# Fitting a minibinder to a DUF4351 protein

A leucine sits in the middle of a mostly helical site on our target, a DUF4351 domain-containing protein from Petrotoga. To one side lie a phenylalanine and several glycines, and to the other, hydrophobic side chains mix with charged ones. An 83-residue minibinder covers this site with two helices.

Target sequence: MTKIGTSLFEEGVEEGEKELTIKILNKRFGRKLTKELKAKIRKTDEKTIDYIGDNLLEITIEELKELLK

Starting binder: SMLERAIKIFLLTGKIRPNQALLNFLNKIIRKAKKELKEAKKAGDKPKAAERQIVLDVAQEQVKEHKAKKKRAENALAAAKAQ

Predicted complex (target, then binder):
């Protein structure tokens, strides 16, 4: 129970962070944030999404593409 | 079933902590966006100021949303425990 509950908590936070990141980057990049890039953000691991989140204001579309390659 | 109820109570409890984590994330973004907005305005960099204002607006809207979700989860959990 505790192990399953911990996993659900971590998935909820990670999913929420990804959606907030996509929402903010969508405003920054507009059409350059393609459907393919959004899908890659949703698939990426926790370390990568944390890095993107820490650099949300500075990251360029080219840096984003390189991180999600 | 007992398992289904345990999962439901756990999920209600778990909504409070994820929303707080997301609020912490958003508050960090808000602080940084406010600082960069001020700097951009002082530098006369209108495109950067406009971009940072947009980010600030979105992040503040999301704070309101997640605060409401956290409060509703807290109220629902308290009600469930009182039964």
């Amino acid at each position: 129970m505790t192990k399953i509950g911990t996993s659900l908590f971590e998935e909820g936070v990670e999913e929420g962070e990804k959606e907030l990141t996509i929402k903010i980057l969508n405003k920054r990049f507009g059409r350059k944030l393609t459907k393919e890039l959004k899908a890659k953000i949703r698939k990426t691991d926790e370390k990568t999404i944390d890095y993107i989140g820490d650099n949300l204001l500075e990251i360029t579309i080219e840096e984003l593409k390189e991180l999600l390659k | 079933s007992m398992l289904e109820r345990a999962i439901k109570i756990f999920l209600l409890t778990g909504k409070i902590r994820p929303n707080q984590a997301l609020l912490n994330f958003l508050n960090k973004i808000i602080r940084k966006a406010k600082k960069e907005l001020k700097e951009a305005k002082k530098a006369g960099d209108k495109p950067k100021a406009a971009e940072r204002q947009i980010v600030l607006d979105v992040a503040q809207e999301q704070v309101k949303e997640h605060k409401a979700k956290k409060k509703r989860a807290e109220n629902a959990l308290a009600a469930a425990k009182a039964q």

All structures and binding effects here come from computation, not measurement. Each variant is made from the best design so far and compared with it, and substitutions carry forward only where noted.

## Ile29Tyr

On the binder's first helix, Ile29 rests against the target's Ile24 and Leu56. Can tyrosine take its place?

The substitution is predicted to weaken binding greatly, and the calculation finds no reliable bound arrangement. The large ring probably needs more room than these hydrophobic neighbors allow.

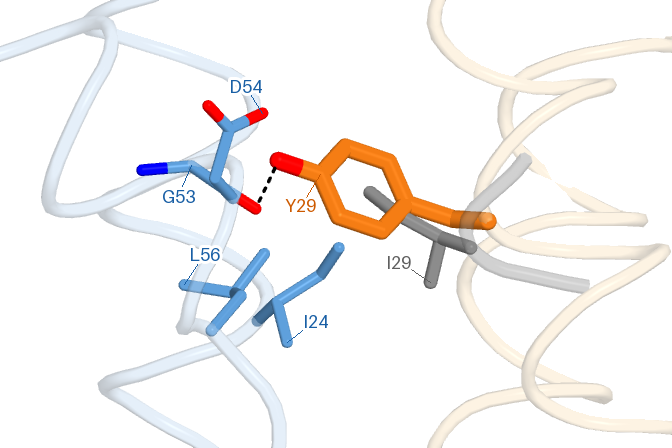
Ile29Tyr beside target Ile24, Gly53, Asp54 and Leu56, with the old side chain gray, the new one orange and target residues blue. Here and below, any dashes link polar atoms that lie close in one sampled model; only those that persist from model to model count as bonds in the text.

## Ile29Asn

What if that same isoleucine, against target Ile24 and Leu56, becomes a polar asparagine?

Predicted binding hardly changes. Asn29 only grazes target Gly53 and Leu56, and binder Pro18 loses contact with target Val13. Taken with the tyrosine, this suggests that excess bulk matters more here than lost hydrophobic contact.

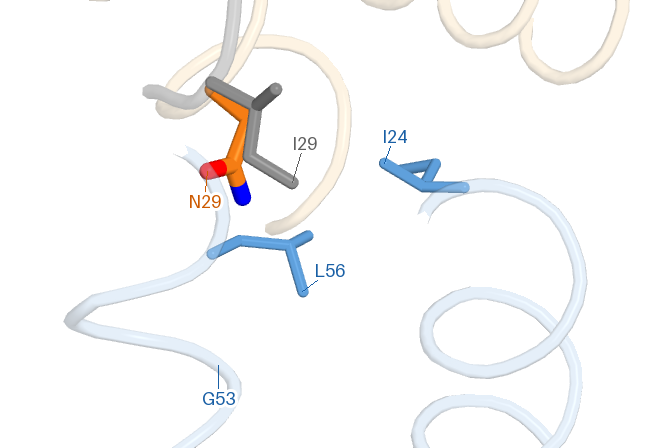
Ile29Asn with target Ile24, Gly53 and Leu56.

## Leu22His

Binder Leu22, in the first helix, lies across target Gly16, Glu17 and Leu20. How does histidine compare?

The calculation rates them about equally. His22 hydrogen-bonds to the backbone of target Gly12 and Val13 and touches Val13, Gly16 and Leu20, while binder His66 also reaches Leu20. The new bonds may just repay the cost of burying a polar ring.

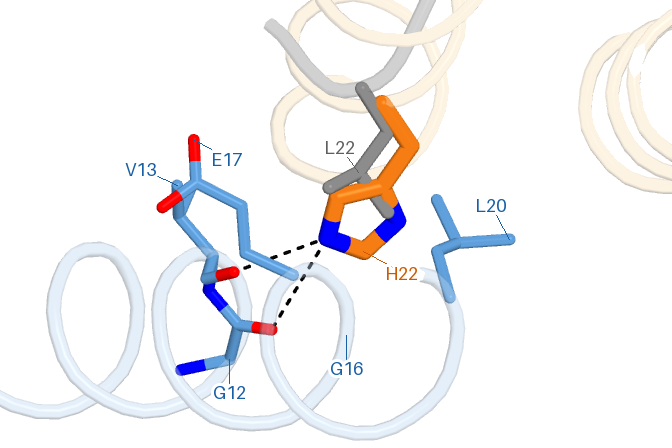
Leu22His with target Gly12, Val13, Gly16, Glu17 and Leu20.

## Arg17Met

Earlier in that helix, Arg17 leans on the target's Phe9. Could methionine, also long but uncharged, do the same job?

The modelled interaction gets much weaker, leaving no trustworthy picture of the complex. Arginine's positive, flat tip can interact favorably with an aromatic ring, which may be what methionine lacks.

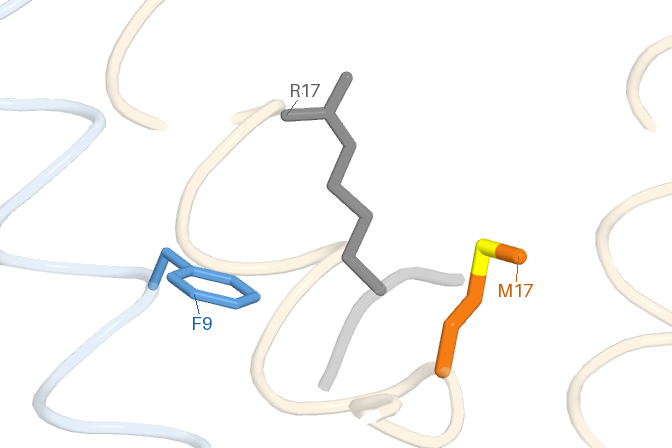
Arg17Met near target Phe9, with the variant overlaid on the earlier design's pose.

## Ile54Gly

On the binder's second helix, Ile54 contacts target Lys27. What happens when glycine removes the side chain?

This variant is predicted to bind better and becomes the best design so far. Gly54 scarcely reaches Lys27, and no new contact explains the gain. Less bulk may let the helix settle more comfortably.

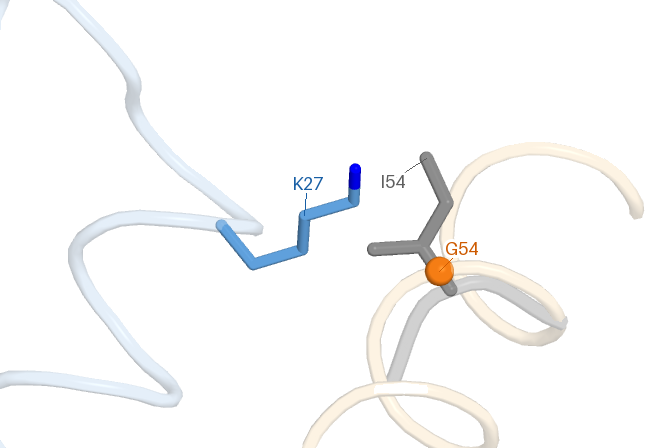
Ile54Gly beside target Lys27.

## Gln62Ser

Farther along the second helix, Gln62 meets target Leu20 and Lys23. Does shortening it to serine matter?

The predicted effect is about neutral. Ser62 only brushes those residues, but binder Glu65 gains a salt bridge with Lys23, perhaps offsetting the lost packing.

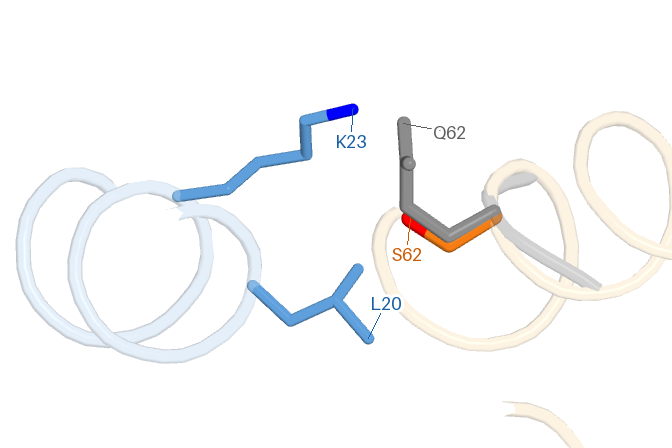
Gln62Ser with target Leu20 and Lys23.

## Arg52Lys

Binder Arg52, on the second helix, touches target Leu57 and hydrogen-bonds to its backbone, close to the target's likewise positive Arg28. What does lysine change?

Very little, as far as predicted binding goes. Lys52 keeps the hydrogen bond and the like-charge pairing but drops the packing against Leu57, which therefore seems to contribute little.

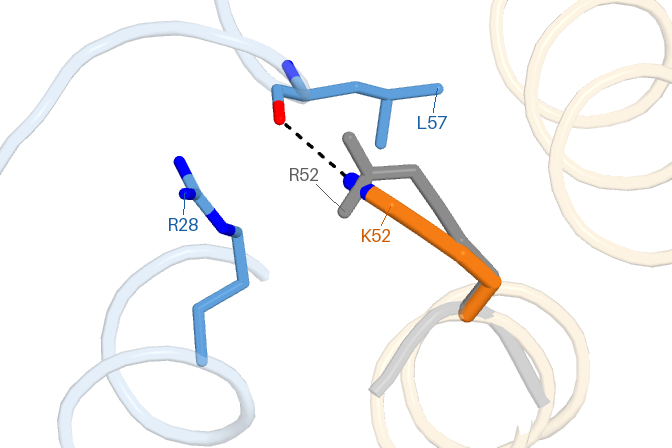
Arg52Lys with target Arg28 and Leu57.

## Val55Phe

The second helix nestles Val55 among target Ile24, Arg28 and Leu57. How does a larger hydrophobe, phenylalanine, fare?

It is strongly disfavored by the calculation, which can no longer place the binder with confidence. Valine probably fills the available space, so a ring would push the partners apart.

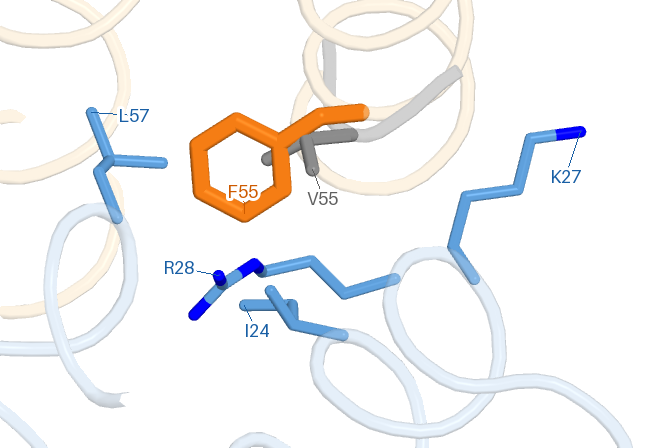
Val55Phe among target Ile24, Lys27, Arg28 and Leu57.

## Leu26Phe

From the first helix, binder Leu26 touches the target's central leucine, Leu20. Would phenylalanine suit this spot?

The variant is predicted to bind far worse. Phe26 still meets Leu20, while binder Val58 gains contact with target Ile24 and binder Leu22 loses target Glu17. These modest shifts do not readily explain the drop, though the rigid ring may strain the packing.

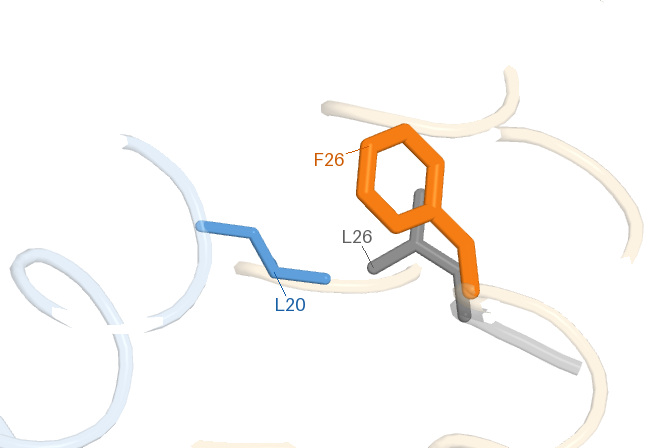
Leu26Phe beside target Leu20.

## Gly54Tyr

The binder's Gly54 makes only glancing contact with target Lys27. What does tyrosine do here?

Its predicted effect is strongly negative, even though Tyr54 lies against Lys27 and binder Lys28 picks up a salt bridge with target Asp54. With glycine ahead of both isoleucine and tyrosine, bulk here appears to cost more than its contacts return.

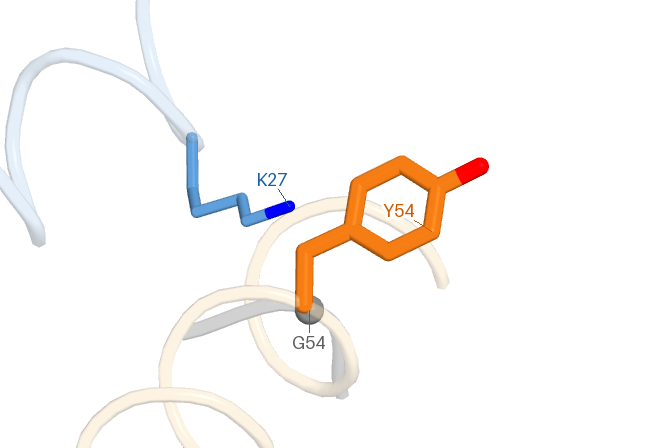
Gly54Tyr beside target Lys27.

## Ile29Tyr + Glu51Ala

Binder Ile29 touches target Ile24 and Leu56, while Glu51, on the second helix, lies against target Arg28 in a salt bridge. What if they become tyrosine and alanine together?

Modelled binding weakens sharply, and no dependable complex emerges. Ile29Tyr does that alone, so the result says little about losing the salt bridge, except that alanine offers no rescue.

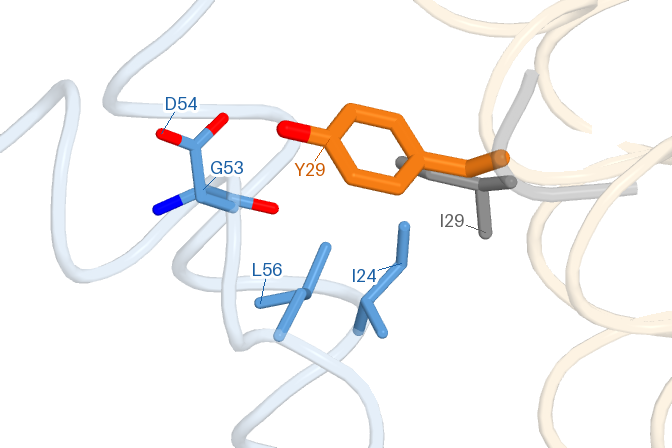
The Ile29Tyr substitution with target Ile24, Gly53, Asp54 and Leu56.

## Arg52Pro

Binder Arg52 holds target Leu57 through packing and a backbone hydrogen bond, near target Arg28. How does the interface respond to proline?

Predicted binding stays about level. Pro52 has no lasting target contact, and binder Lys32 trades its contacts with target Leu57 and Glu58 for a hydrogen bond to the backbone of target Asp54. Relief from repulsion with Arg28 may balance the losses.

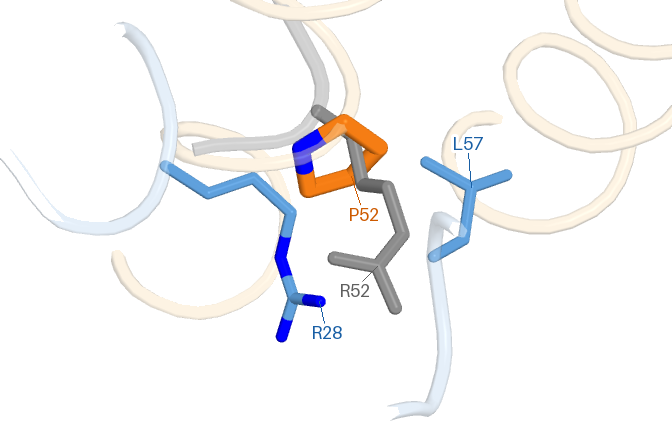
Arg52Pro with target Arg28 and Leu57.

## Gly14Ile + Glu51Asp

In the first helix, binder Gly14 just skims target Phe9, and in the second, Glu51 pairs with target Arg28. What comes of enlarging one to isoleucine and shortening the other to aspartate?

Together they are predicted to strengthen binding, and both join Gly54 in the best design so far. Ile14 reaches target Leu8, Asp51 keeps the packing and salt bridge with Arg28, and binder Val58 gains target Ile24. Added hydrophobic contact is a plausible reason, but neither substitution is tested alone.

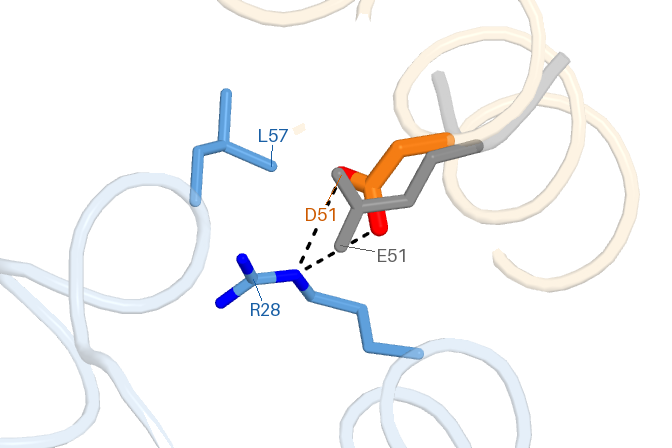
The Glu51Asp substitution with target Arg28 and Leu57.

## Lys32Tyr + Ala33Lys

On the first helix, binder Lys32 touches target Leu57 and forms a salt bridge with Glu58, while its neighbor Ala33 lightly brushes Leu57. Can tyrosine and lysine replace them?

The calculation heavily disfavors the pair and yields no reliable structure of the complex. The lost salt bridge or crowding by Lys33 could be responsible, and this variant cannot separate them.

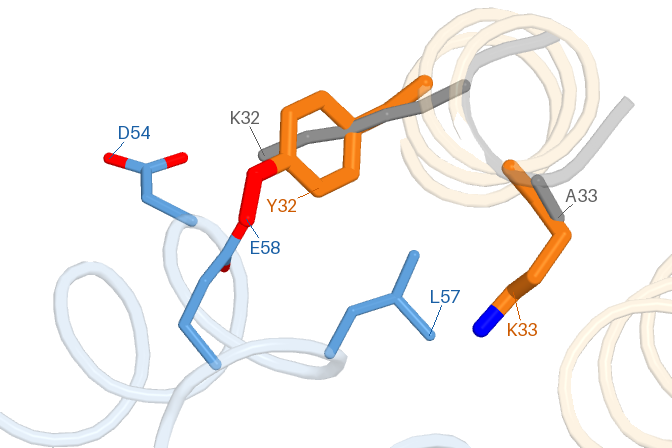
Lys32Tyr + Ala33Lys with target Asp54, Leu57 and Glu58.

## Val58Trp

Binder Val58, on the second helix, now sits against target Lys23, Ile24 and Lys27. What does tryptophan's broad surface bring?

Binding is predicted to be much weaker, with the binder's placement left uncertain. As at position 55, a large ring probably cannot fit where the helices approach closely.

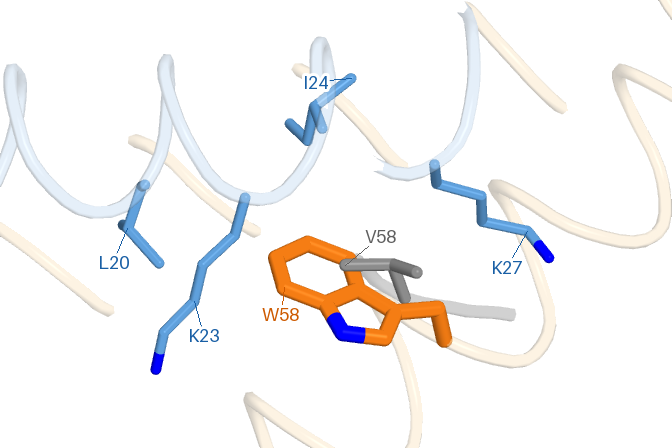
Val58Trp with target Leu20, Lys23, Ile24 and Lys27.

## Pro18Thr

Back on the first helix, binder Pro18 rests on target Phe9. What happens with threonine?

The modelled interaction gets much stronger, making this the best design so far. Thr18 settles against target Gly12 and Val13. Binder Ile14 adds contacts with target Gly5 and Phe9, and binder Ala21 also reaches Phe9, although binder Phe25 loses target Gly53. Proline restricts the backbone and cannot donate a helical hydrogen bond, so replacing it may let this stretch fit the target more closely.

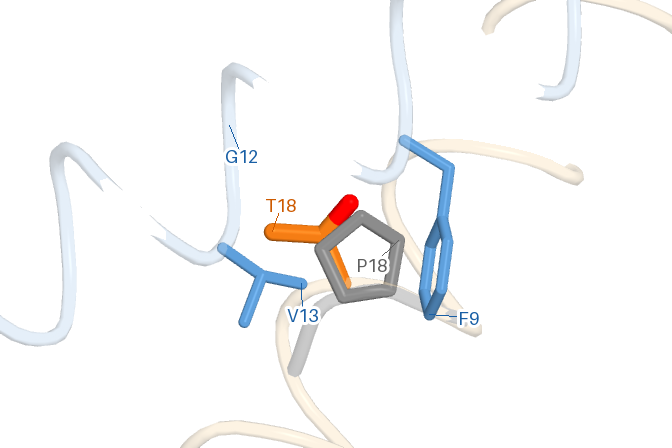
Pro18Thr with target Phe9, Gly12 and Val13.

## Lys32Tyr

Binder Lys32 still touches target Leu57 and pairs with Glu58. How does tyrosine fare when binder Ala33 is left alone?

Predicted binding is essentially unchanged, so lysine stays. Tyr32 contacts both target residues and hydrogen-bonds to Glu58, apparently making up for the salt bridge. This points to Ala33Lys as the trouble in the earlier pair, though Pro18Thr has since changed the background.

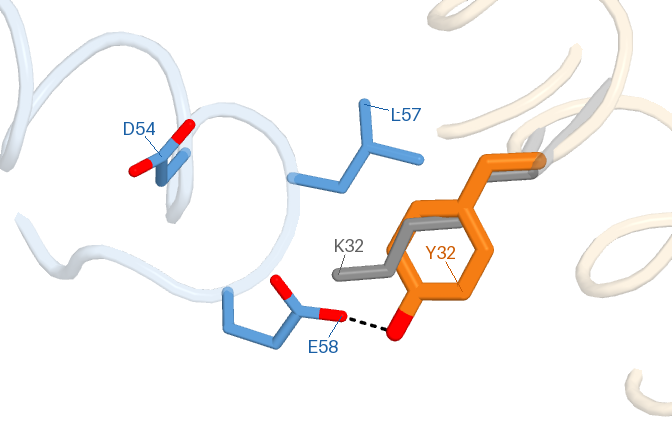
Lys32Tyr with target Asp54, Leu57 and Glu58.

## What this target wants from a binder

The best design overall carries Gly14Ile + Pro18Thr + Glu51Asp + Ile54Gly. It is predicted to bind far better than the start, with a confidently modelled interface.

Final sequence: SMLERAIKIFLLTIKIRTNQALLNFLNKIIRKAKKELKEAKKAGDKPKAADRQGVLDVAQEQVKEHKAKKKRAENALAAAKAQ

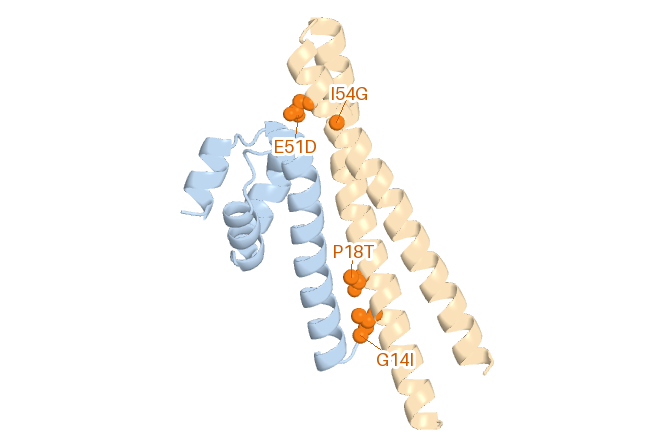
The final complex, with the target pale blue, the binder pale orange and side chains that differ from the start as orange spheres.

Along the target's stretch from Gly5 to Val13, the predictions favor close packing by the binder's first helix: threonine over proline at 18, arginine over methionine at 17, and isoleucine at 14, which is supported only together with Asp51. That aspartate maintains a negative charge opposite target Arg28.

Around target Leu20, Ile24 and Leu57, they favor moderately sized aliphatic side chains, namely binder Leu26, Ile29, Val55 and Val58, although asparagine is tolerated at 29. Glycine is preferred at binder position 54, and keeping 33 small looks prudent. Positions 22, 32, 52 and 62 accept the alternatives tried alone, without clear gain.

The main thing to avoid is aromatic bulk in the tightly packed middle. Every ring tried at binder positions 26, 29, 54, 55 and 58 is predicted to weaken binding greatly, even when it adds contacts.